Researcher: The target is the bifunctional protein PyrR from Bacteroidota: MRKKGKVLFNQAQLMRTIDRLCYQIIERHEDFDNLCLIGIQTKGADLAMRIHRRLAELKGSSPRFFGKLDITFFRDDFRKDNRILQAQETEMDFLIEERQVILVDDVLYTGRTIQAALQALSNFGRPASIELMVLIDRRFNRHLPIQANYSGLRVDAIQDAYVKVELQEIEGEDRVIFFDSEKNSND

The starting design is a 67-residue minibinder: MTEEELQKLKRVQRQMIRAALRYYGEDDPKLQELKRELKENVHTFEELVDLNRRYMARIERLRRARQ

The predicted pose of the binder on its target:
């Protein structure tokens, strides 16, 4: 009998993980005057917004610059004919020139999404540094030499597994679900 | 490429130019020219790519001038 899906994080665990990630940012950045927090649309942007608000609660200030990055045009799988593209708007009214950047996404898998995001970011200047934050790190499936500087949970399942991040803003609840690959991804 | 996708990409390019004007100076004549050209003269993806290339070249010159 195949499992439908296993909840790895419920809402309370996700909230505590976000708090830990926020404290890691506070430890590594003395102040936020030269810091940009940028989330990759859509779930990376929602997570970044939560982090931005929580940093204000914990430290009394948020990163000076907050943005949302749409990478639909820069993905190398854009040419698939049967894929429905859902473009989300980039919302960045600042340059990243000479600034520290924290780039946020929900899941780091092959690294191809991050490669596309780095290409898109080059249009906004040359940053002093870029750090990567992901909620879920699937480190055994990399196609590129890319790793996260901050991760919520490392999932070591091999290529036959699937992880879904669900957020209140989109799915109506906060959780992370793990699916065994022997189940159909559509189950 | 659809017209809707082109318009979304043009909006992103306009954000880039506005951000650059805020960072380097609202009166920069080349960035103001690119802003106007984006509105009036860019009707295809190829024209947008060419404008983006010229934008990136201007940013590089402005970066070097601040050194």
């Amino acid at each position: 009998m195949r499992k439908k899906g296993k909840v790895l994080f419920n809402q309370a665990q996700l909230m505590r993980t976000i708090d830990r990630l926020c404290y890691q940012i506070i430890e590594r950045h003395e102040d936020f005057d030269n810091l940009c927090l940028i989330g990759i649309q859509t779930k990376g942007a929602d997570l970044a917004m939560r982090i931005h608000r929580r940093l204000a609660e914990l430290k009394g200030s948020s990163p000076r610059f907050f943005g949302k990055l749409d990478i639909t045009f820069f993905r190398d799988d854009f040419r698939k004919d049967n894929r429905i593209l859902q473009a989300q708007e980039t919302e960045m009214d600042f340059l990243i020139e000479e600034r520290q950047v924290i780039l946020v996404d929900d899941v780091l898998y092959t690294g191809r999404t991050i490669q596309a995001a780095l290409q898109a970011l080059s249009n906004f200047g040359r940053p002093a540094s870029i750090e990567l934050m992901v909620l879920i790190d699937r480190r055994f499936n990399r196609h590129l030499p890319i790793q996260a500087n901050y991760s919520g949970l490392r999932v070591d399942a091999i290529q036959d597994a699937y992880v879904k991040v669900e957020l209140q803003e989109i799915e109506g609840e906060d959780r992370v679900i793990f699916f065994d690959s022997e189940k159909n991804s559509n189950d | 490429m659809t017209e809707e996708e082109l318009q979304k990409l043009k909006r992103v390019q306009r954000q880039m130019i506005r951000a650059a004007l805020r960072y380097y100076g609202e009166d920069d004549p080349k960035l103001q020219e690119l802003k106007r050209e984006l509105k009036e003269n860019v009707h295809t993806f190829e024209e947008l790519v060419d404008l983006n290339r010229r934008y990136m070249a201007r940013i590089e010159r402005l970066r070097r001038a601040r050194q």

Where do they meet?

Modeller: The binder's first and third helices cover hydrophobic target residues, including Phe73, Phe94, Leu95 and Phe124, and polar ones, including Thr90, Glu97 and Asn123. All structures and outcomes here are predictions rather than measurements, and real binding may differ. Each candidate is compared with its parent, the best design so far.

Researcher: What do the binder replacements Val12Phe and Asn52Arg do?

Modeller: Predicted binding is weaker. In the first helix, Phe12 keeps valine's contact with target Thr90 and adds Phe74 and Phe124. In the third, Arg52 still hydrogen-bonds to target Asn123. However, the binder shifts and its Met56 leaves Asn123. Neither replacement can be blamed alone.

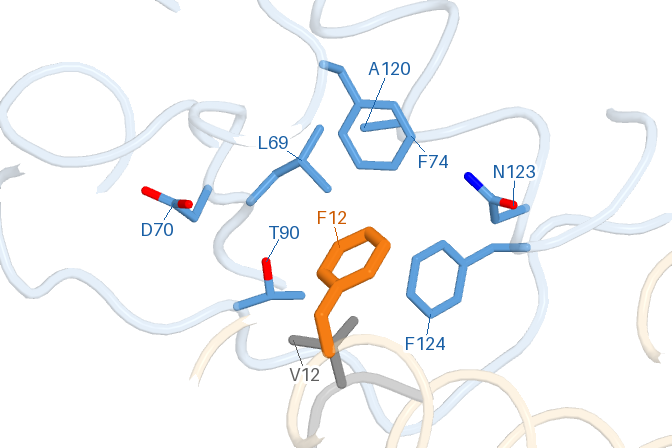
Val12Phe, with the old side chain gray, the new one orange and target residues, including Phe74, Thr90 and Phe124, blue. Throughout, dashed lines are the polar contacts of just the one model drawn; the description keeps to bonds found in a majority of the models.

Researcher: And Leu9Ala, Arg11Val and Arg63Tyr?

Modeller: That candidate is a poorer predicted binder. Ala9 still meets target Phe73, but removing the arginines eliminates salt bridges to target Glu89 and Glu97, and the binder moves. Losing those charge pairs plausibly contributes.

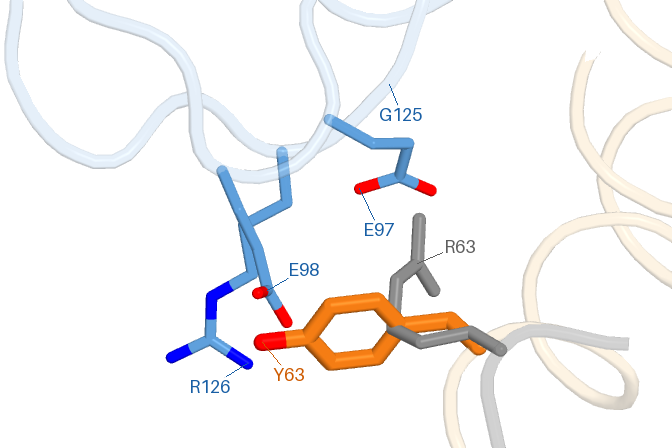
Arg63Tyr beside target Glu97 and Arg126.

Researcher: What about Arg22Trp, Phe45Met and Asn52Tyr?

Modeller: Predicted binding is far weaker. In the parent, Arg22 hydrogen-bonds to the target's Asp93 backbone, Phe45 rests against target Phe73, and Asn52 bonds to target Asn123. Bulky rings may suit those polar sites badly, but the candidate cannot be placed reliably, so its contacts are unknown.

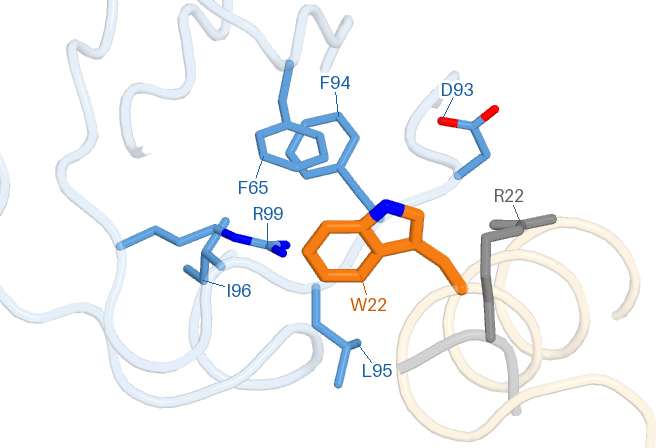
Arg22Trp overlaid on the parent's pose, near target Asp93 and Leu95.

Researcher: How do Ala20Ser and Tyr55His fare?

Modeller: They reduce predicted binding. Binder Tyr55 hydrogen-bonds to the backbone of target Asn123, which the shorter histidine only grazes. Position 20 stays marginal, while the binder shifts and its first helix trades packing at target Thr90, Phe94 and Phe124 for other contacts.

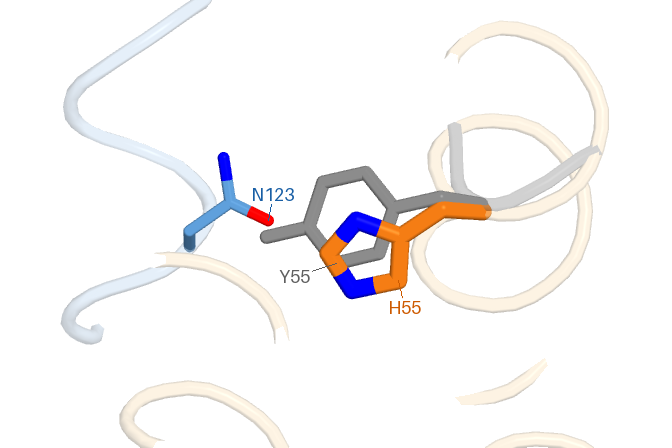
Tyr55His near target Asn123, with the parent overlaid on the candidate's pose.

Researcher: What does Arg22Lys do alone?

Modeller: Predicted binding is essentially unchanged, and the parent stays. Lysine keeps the positive charge but loses the hydrogen bond to the target's Asp93 backbone, suggesting that this bond matters little.

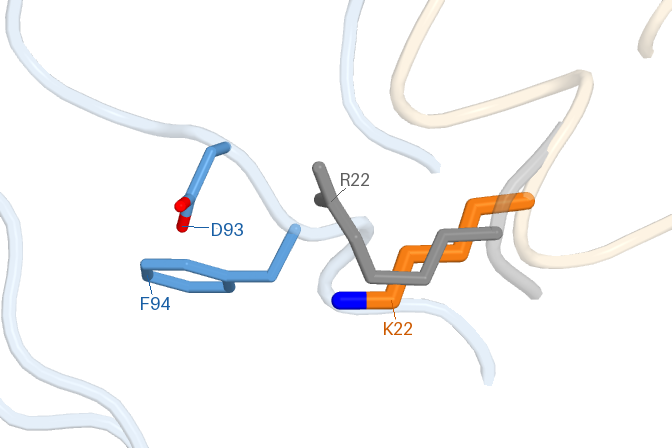
Arg22Lys beside target Asp93 and Phe94.

Researcher: And Lys8Arg, Ala20Glu and Arg63Glu?

Modeller: This is a much poorer predicted binder, with no dependable placement. The parent's Lys8 and Ala20 only brush the target, but its Arg63 pairs with target Glu97. Glutamate there might be repelled, although target Arg126 is also close.

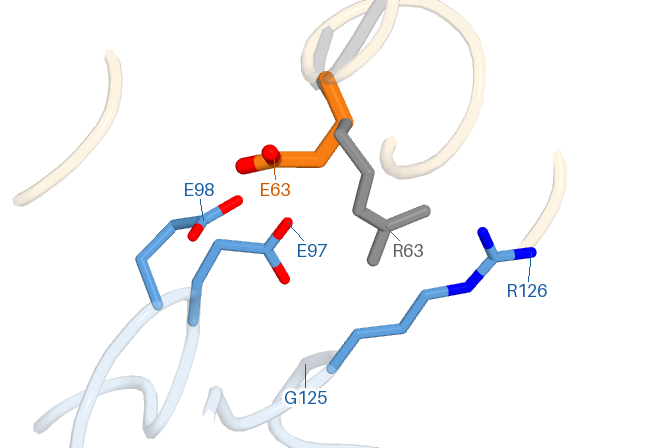
Arg63Glu overlaid on the parent's pose, near target Glu97 and Arg126.

Researcher: What if Arg63Glu comes with Glu5Tyr and Lys8Tyr?

Modeller: Predicted binding is again greatly reduced. Two lightly engaged first-helix residues become large rings, and no trustworthy pose emerges. The shared charge reversal is a suspect, though it is not isolated.

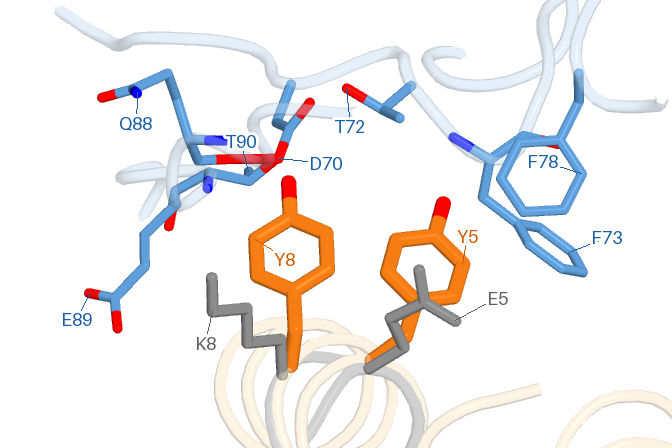
Glu5Tyr and Lys8Tyr overlaid on the parent's pose, near target Phe73, Phe78 and Glu89.

Researcher: How about Ala20Ile with Glu60Pro?

Modeller: The pair makes predicted binding far weaker. The original residues only skim target Leu95 and Arg126, respectively, and the new arrangement is uncertain. Proline may disrupt the third helix, and isoleucine may crowd position 20.

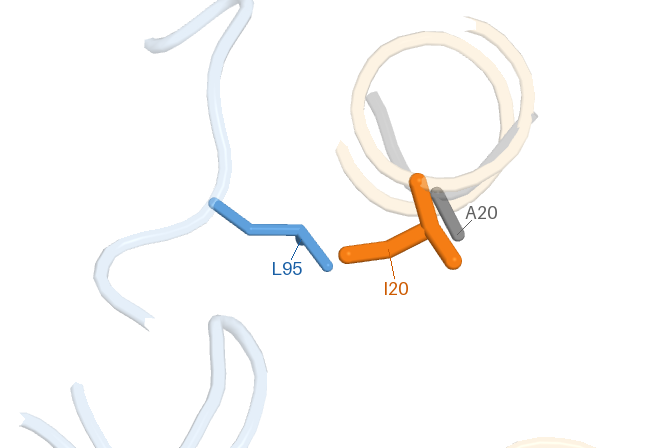
Ala20Ile overlaid on the parent's pose, beside target Leu95.

Researcher: What happens with Val12Asp, Pro29Ala and Tyr55Phe?

Modeller: Predicted binding is reduced. Asp12 hardly reaches target Thr90, where valine packs, and Phe55 lacks the hydroxyl that bonds to the target's Asn123 backbone. Position 29, in the second helix, has no lasting contact either way. A new salt bridge from binder Lys8 to target Asp70 apparently cannot compensate.

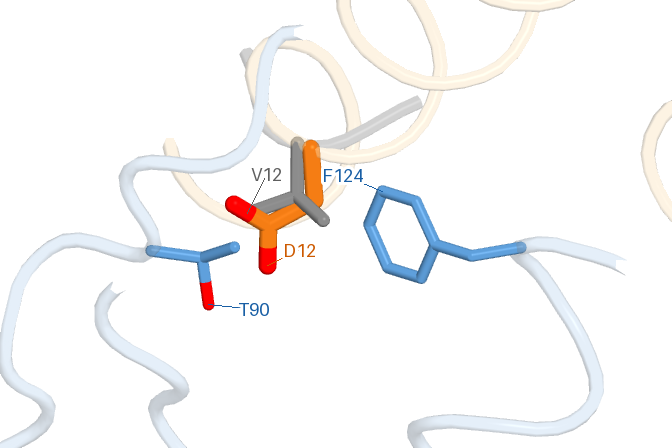
Val12Asp near target Thr90 and Phe124.

Researcher: And Met1Phe with Leu9Met?

Modeller: Predicted binding is stronger, and this becomes the parent. Both positions keep touching target Phe73, while Phe1, in the binder's terminal loop, also reaches target Arg83. The binder shifts and its Asn52 loses the bond to target Asn123. A broad ring and a flexible methionine may fit around Phe73 better, but their contributions cannot be separated.

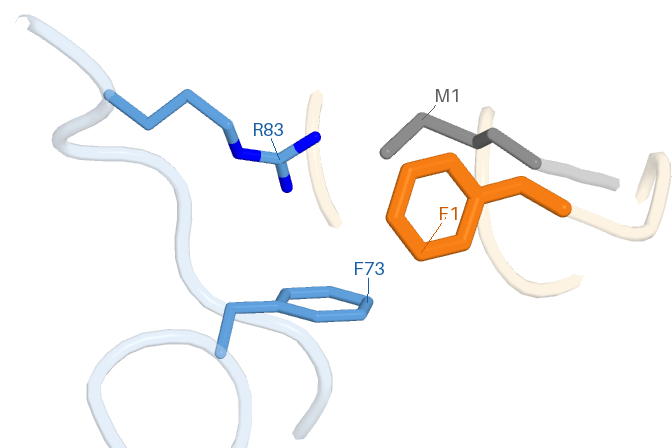
Met1Phe beside target Phe73 and Arg83.

Researcher: What do Val12Asn and Asn52His do to that parent?

Modeller: They make it a poorer predicted binder. Asn12 hydrogen-bonds to the target's Thr90 backbone and His52 to target Asn123, but valine's packing goes, as does a salt bridge from binder Glu60 to target Arg126. New hydrogen bonds may not repay the cost of taking polar groups out of water.

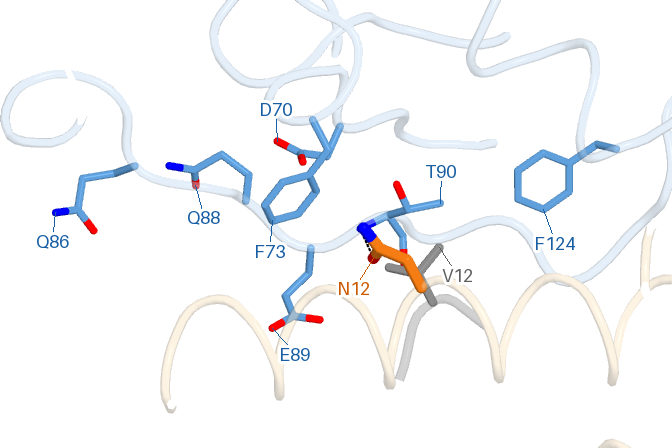
Val12Asn near target Phe73, Thr90 and Phe124.

Researcher: What about Met16Val alone?

Modeller: Predicted binding is improved, so valine is carried forward. Like methionine, it sits against target Asn123 and Phe124. Binder Val12 now reaches Phe124 too, and binder Asn52 regains its bond to Asn123, though Met56 loses contact there. The shorter side chain may let its neighbours settle closer.

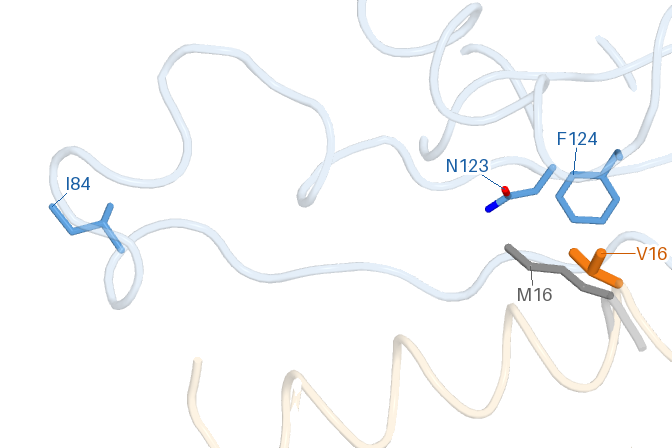
Met16Val beside target Asn123 and Phe124.

Researcher: And Val12Phe, Tyr24Phe and Glu47Gln?

Modeller: This is a better predicted binder, and all three replacements are kept. Phe12 retains target Thr90 and Phe124 and adds Phe74, Ala120 and Asn123. Binder Phe24 lies against target Leu95 as tyrosine does, and position 47 stays off the interface. The ring filling a largely hydrophobic pocket is a plausible explanation. Yet Val12Phe also appears in the weaker Asn52Arg candidate, so any benefit seems to depend on its surroundings.

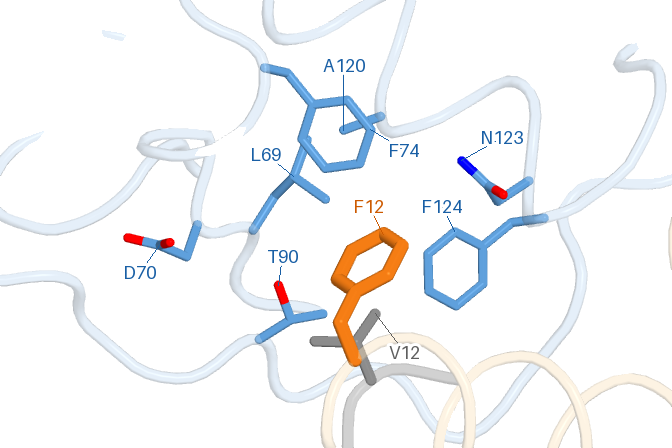
Val12Phe among target Phe74, Thr90, Ala120, Asn123 and Phe124.

Researcher: How do Phe1Met, Met9Leu and Phe12Thr fare?

Modeller: Predicted binding is much weaker. The restored Met1 and Leu9 both touch target Phe73, but position 1 gives up target Phe78, where the parent's Phe1 now rests. Thr12 keeps only target Thr90. Lost aromatic packing probably matters, at either site or both.

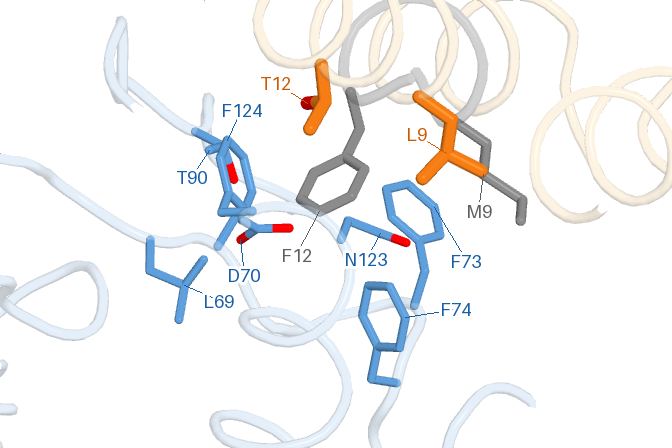
Phe12Thr and Met9Leu near target Phe73, Phe74, Thr90 and Phe124.

Researcher: What about Phe1Arg with Ala20Leu?

Modeller: Together they sharply reduce predicted binding. Arg1 leaves target Phe78 and finds no stable partner. Leu20 still meets target Leu95, but binder Gln15 and Tyr23 lose hydrogen bonds to the target backbone at Thr90 and Glu97. The extra bulk may nudge the first helix out of position.

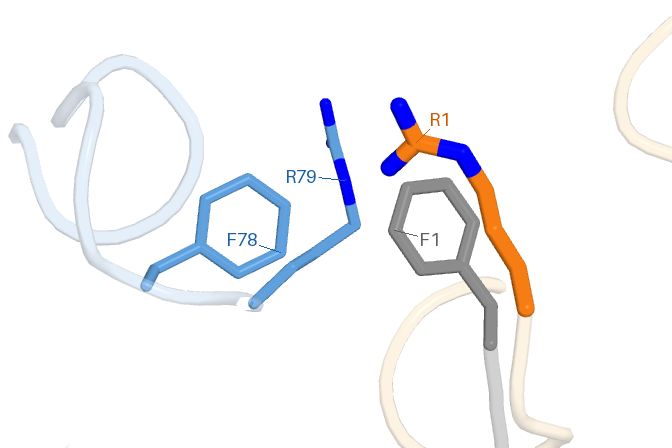
Phe1Arg near target Phe78 and Arg79.

Researcher: And Phe1Trp, Val16Asn and Ala19Phe?

Modeller: That gives a far poorer predicted binder, too uncertain in position to assign contacts. The parent's Ala19 nestles against target Phe94 and Leu95, where a ring may not fit. Asn16 would put a polar group beside target Phe124, and Trp1 would enlarge the ring at target Phe78. Any of these could contribute.

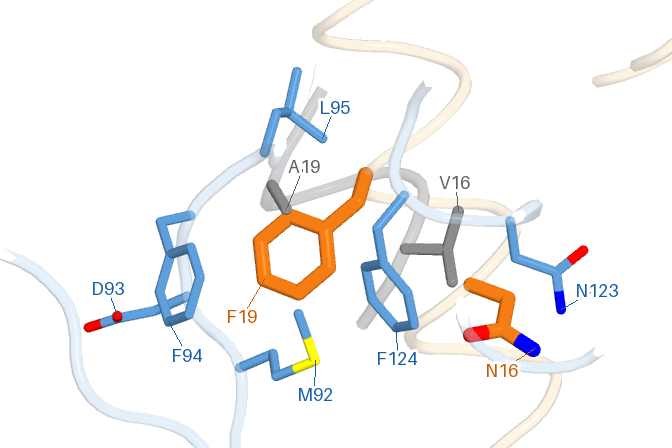
Ala19Phe and Val16Asn overlaid on the parent's pose, near target Phe94, Leu95 and Phe124.

Researcher: Which design is best overall?

Modeller: The one carrying Met1Phe, Leu9Met, Val12Phe, Met16Val, Tyr24Phe and Glu47Gln. Its predicted binding is far stronger than the starting design's, and its interface is modelled with confidence.

Its sequence is: FTEEELQKMKRFQRQVIRAALRYFGEDDPKLQELKRELKENVHTFEQLVDLNRRYMARIERLRRARQ

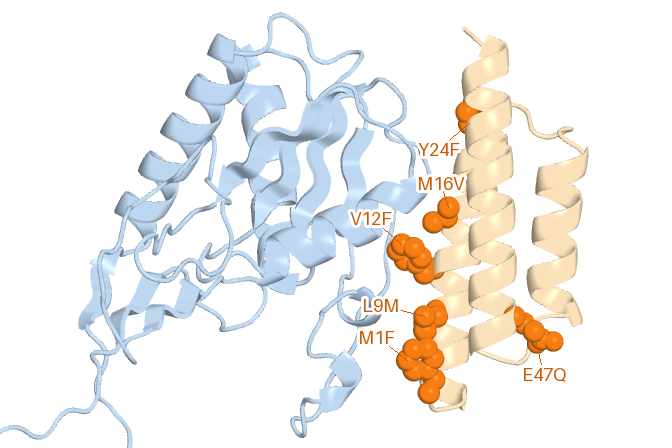
The final complex, with the target pale blue, the binder pale orange and side chains differing from the start as orange spheres.

Researcher: So what does this target want from a binder?

Modeller: The predictions favor a hydrophobic face along the first helix and the loop before it: Phe1 against target Phe78, Met9 against Phe73, Phe12 between Phe74 and Phe124, compact Val16 alongside, and small alanines at 19 and 20 against target Leu95, which Phe24 also covers. Of these, only Val16 has its benefit shown in isolation.

Around that face, they favor hydrogen bonds to the target backbone from binder Gln15, Tyr23 and Tyr55, a bond from Asn52 to target Asn123, and arginines at 11 and 63 paired with target Glu89 and Glu97. Judging from combined replacements, they disfavor polar residues at 12 and 16, bulk at 19 and 20, arginine at 1, losing tyrosine at 55, proline at 60 and a negative charge at 63.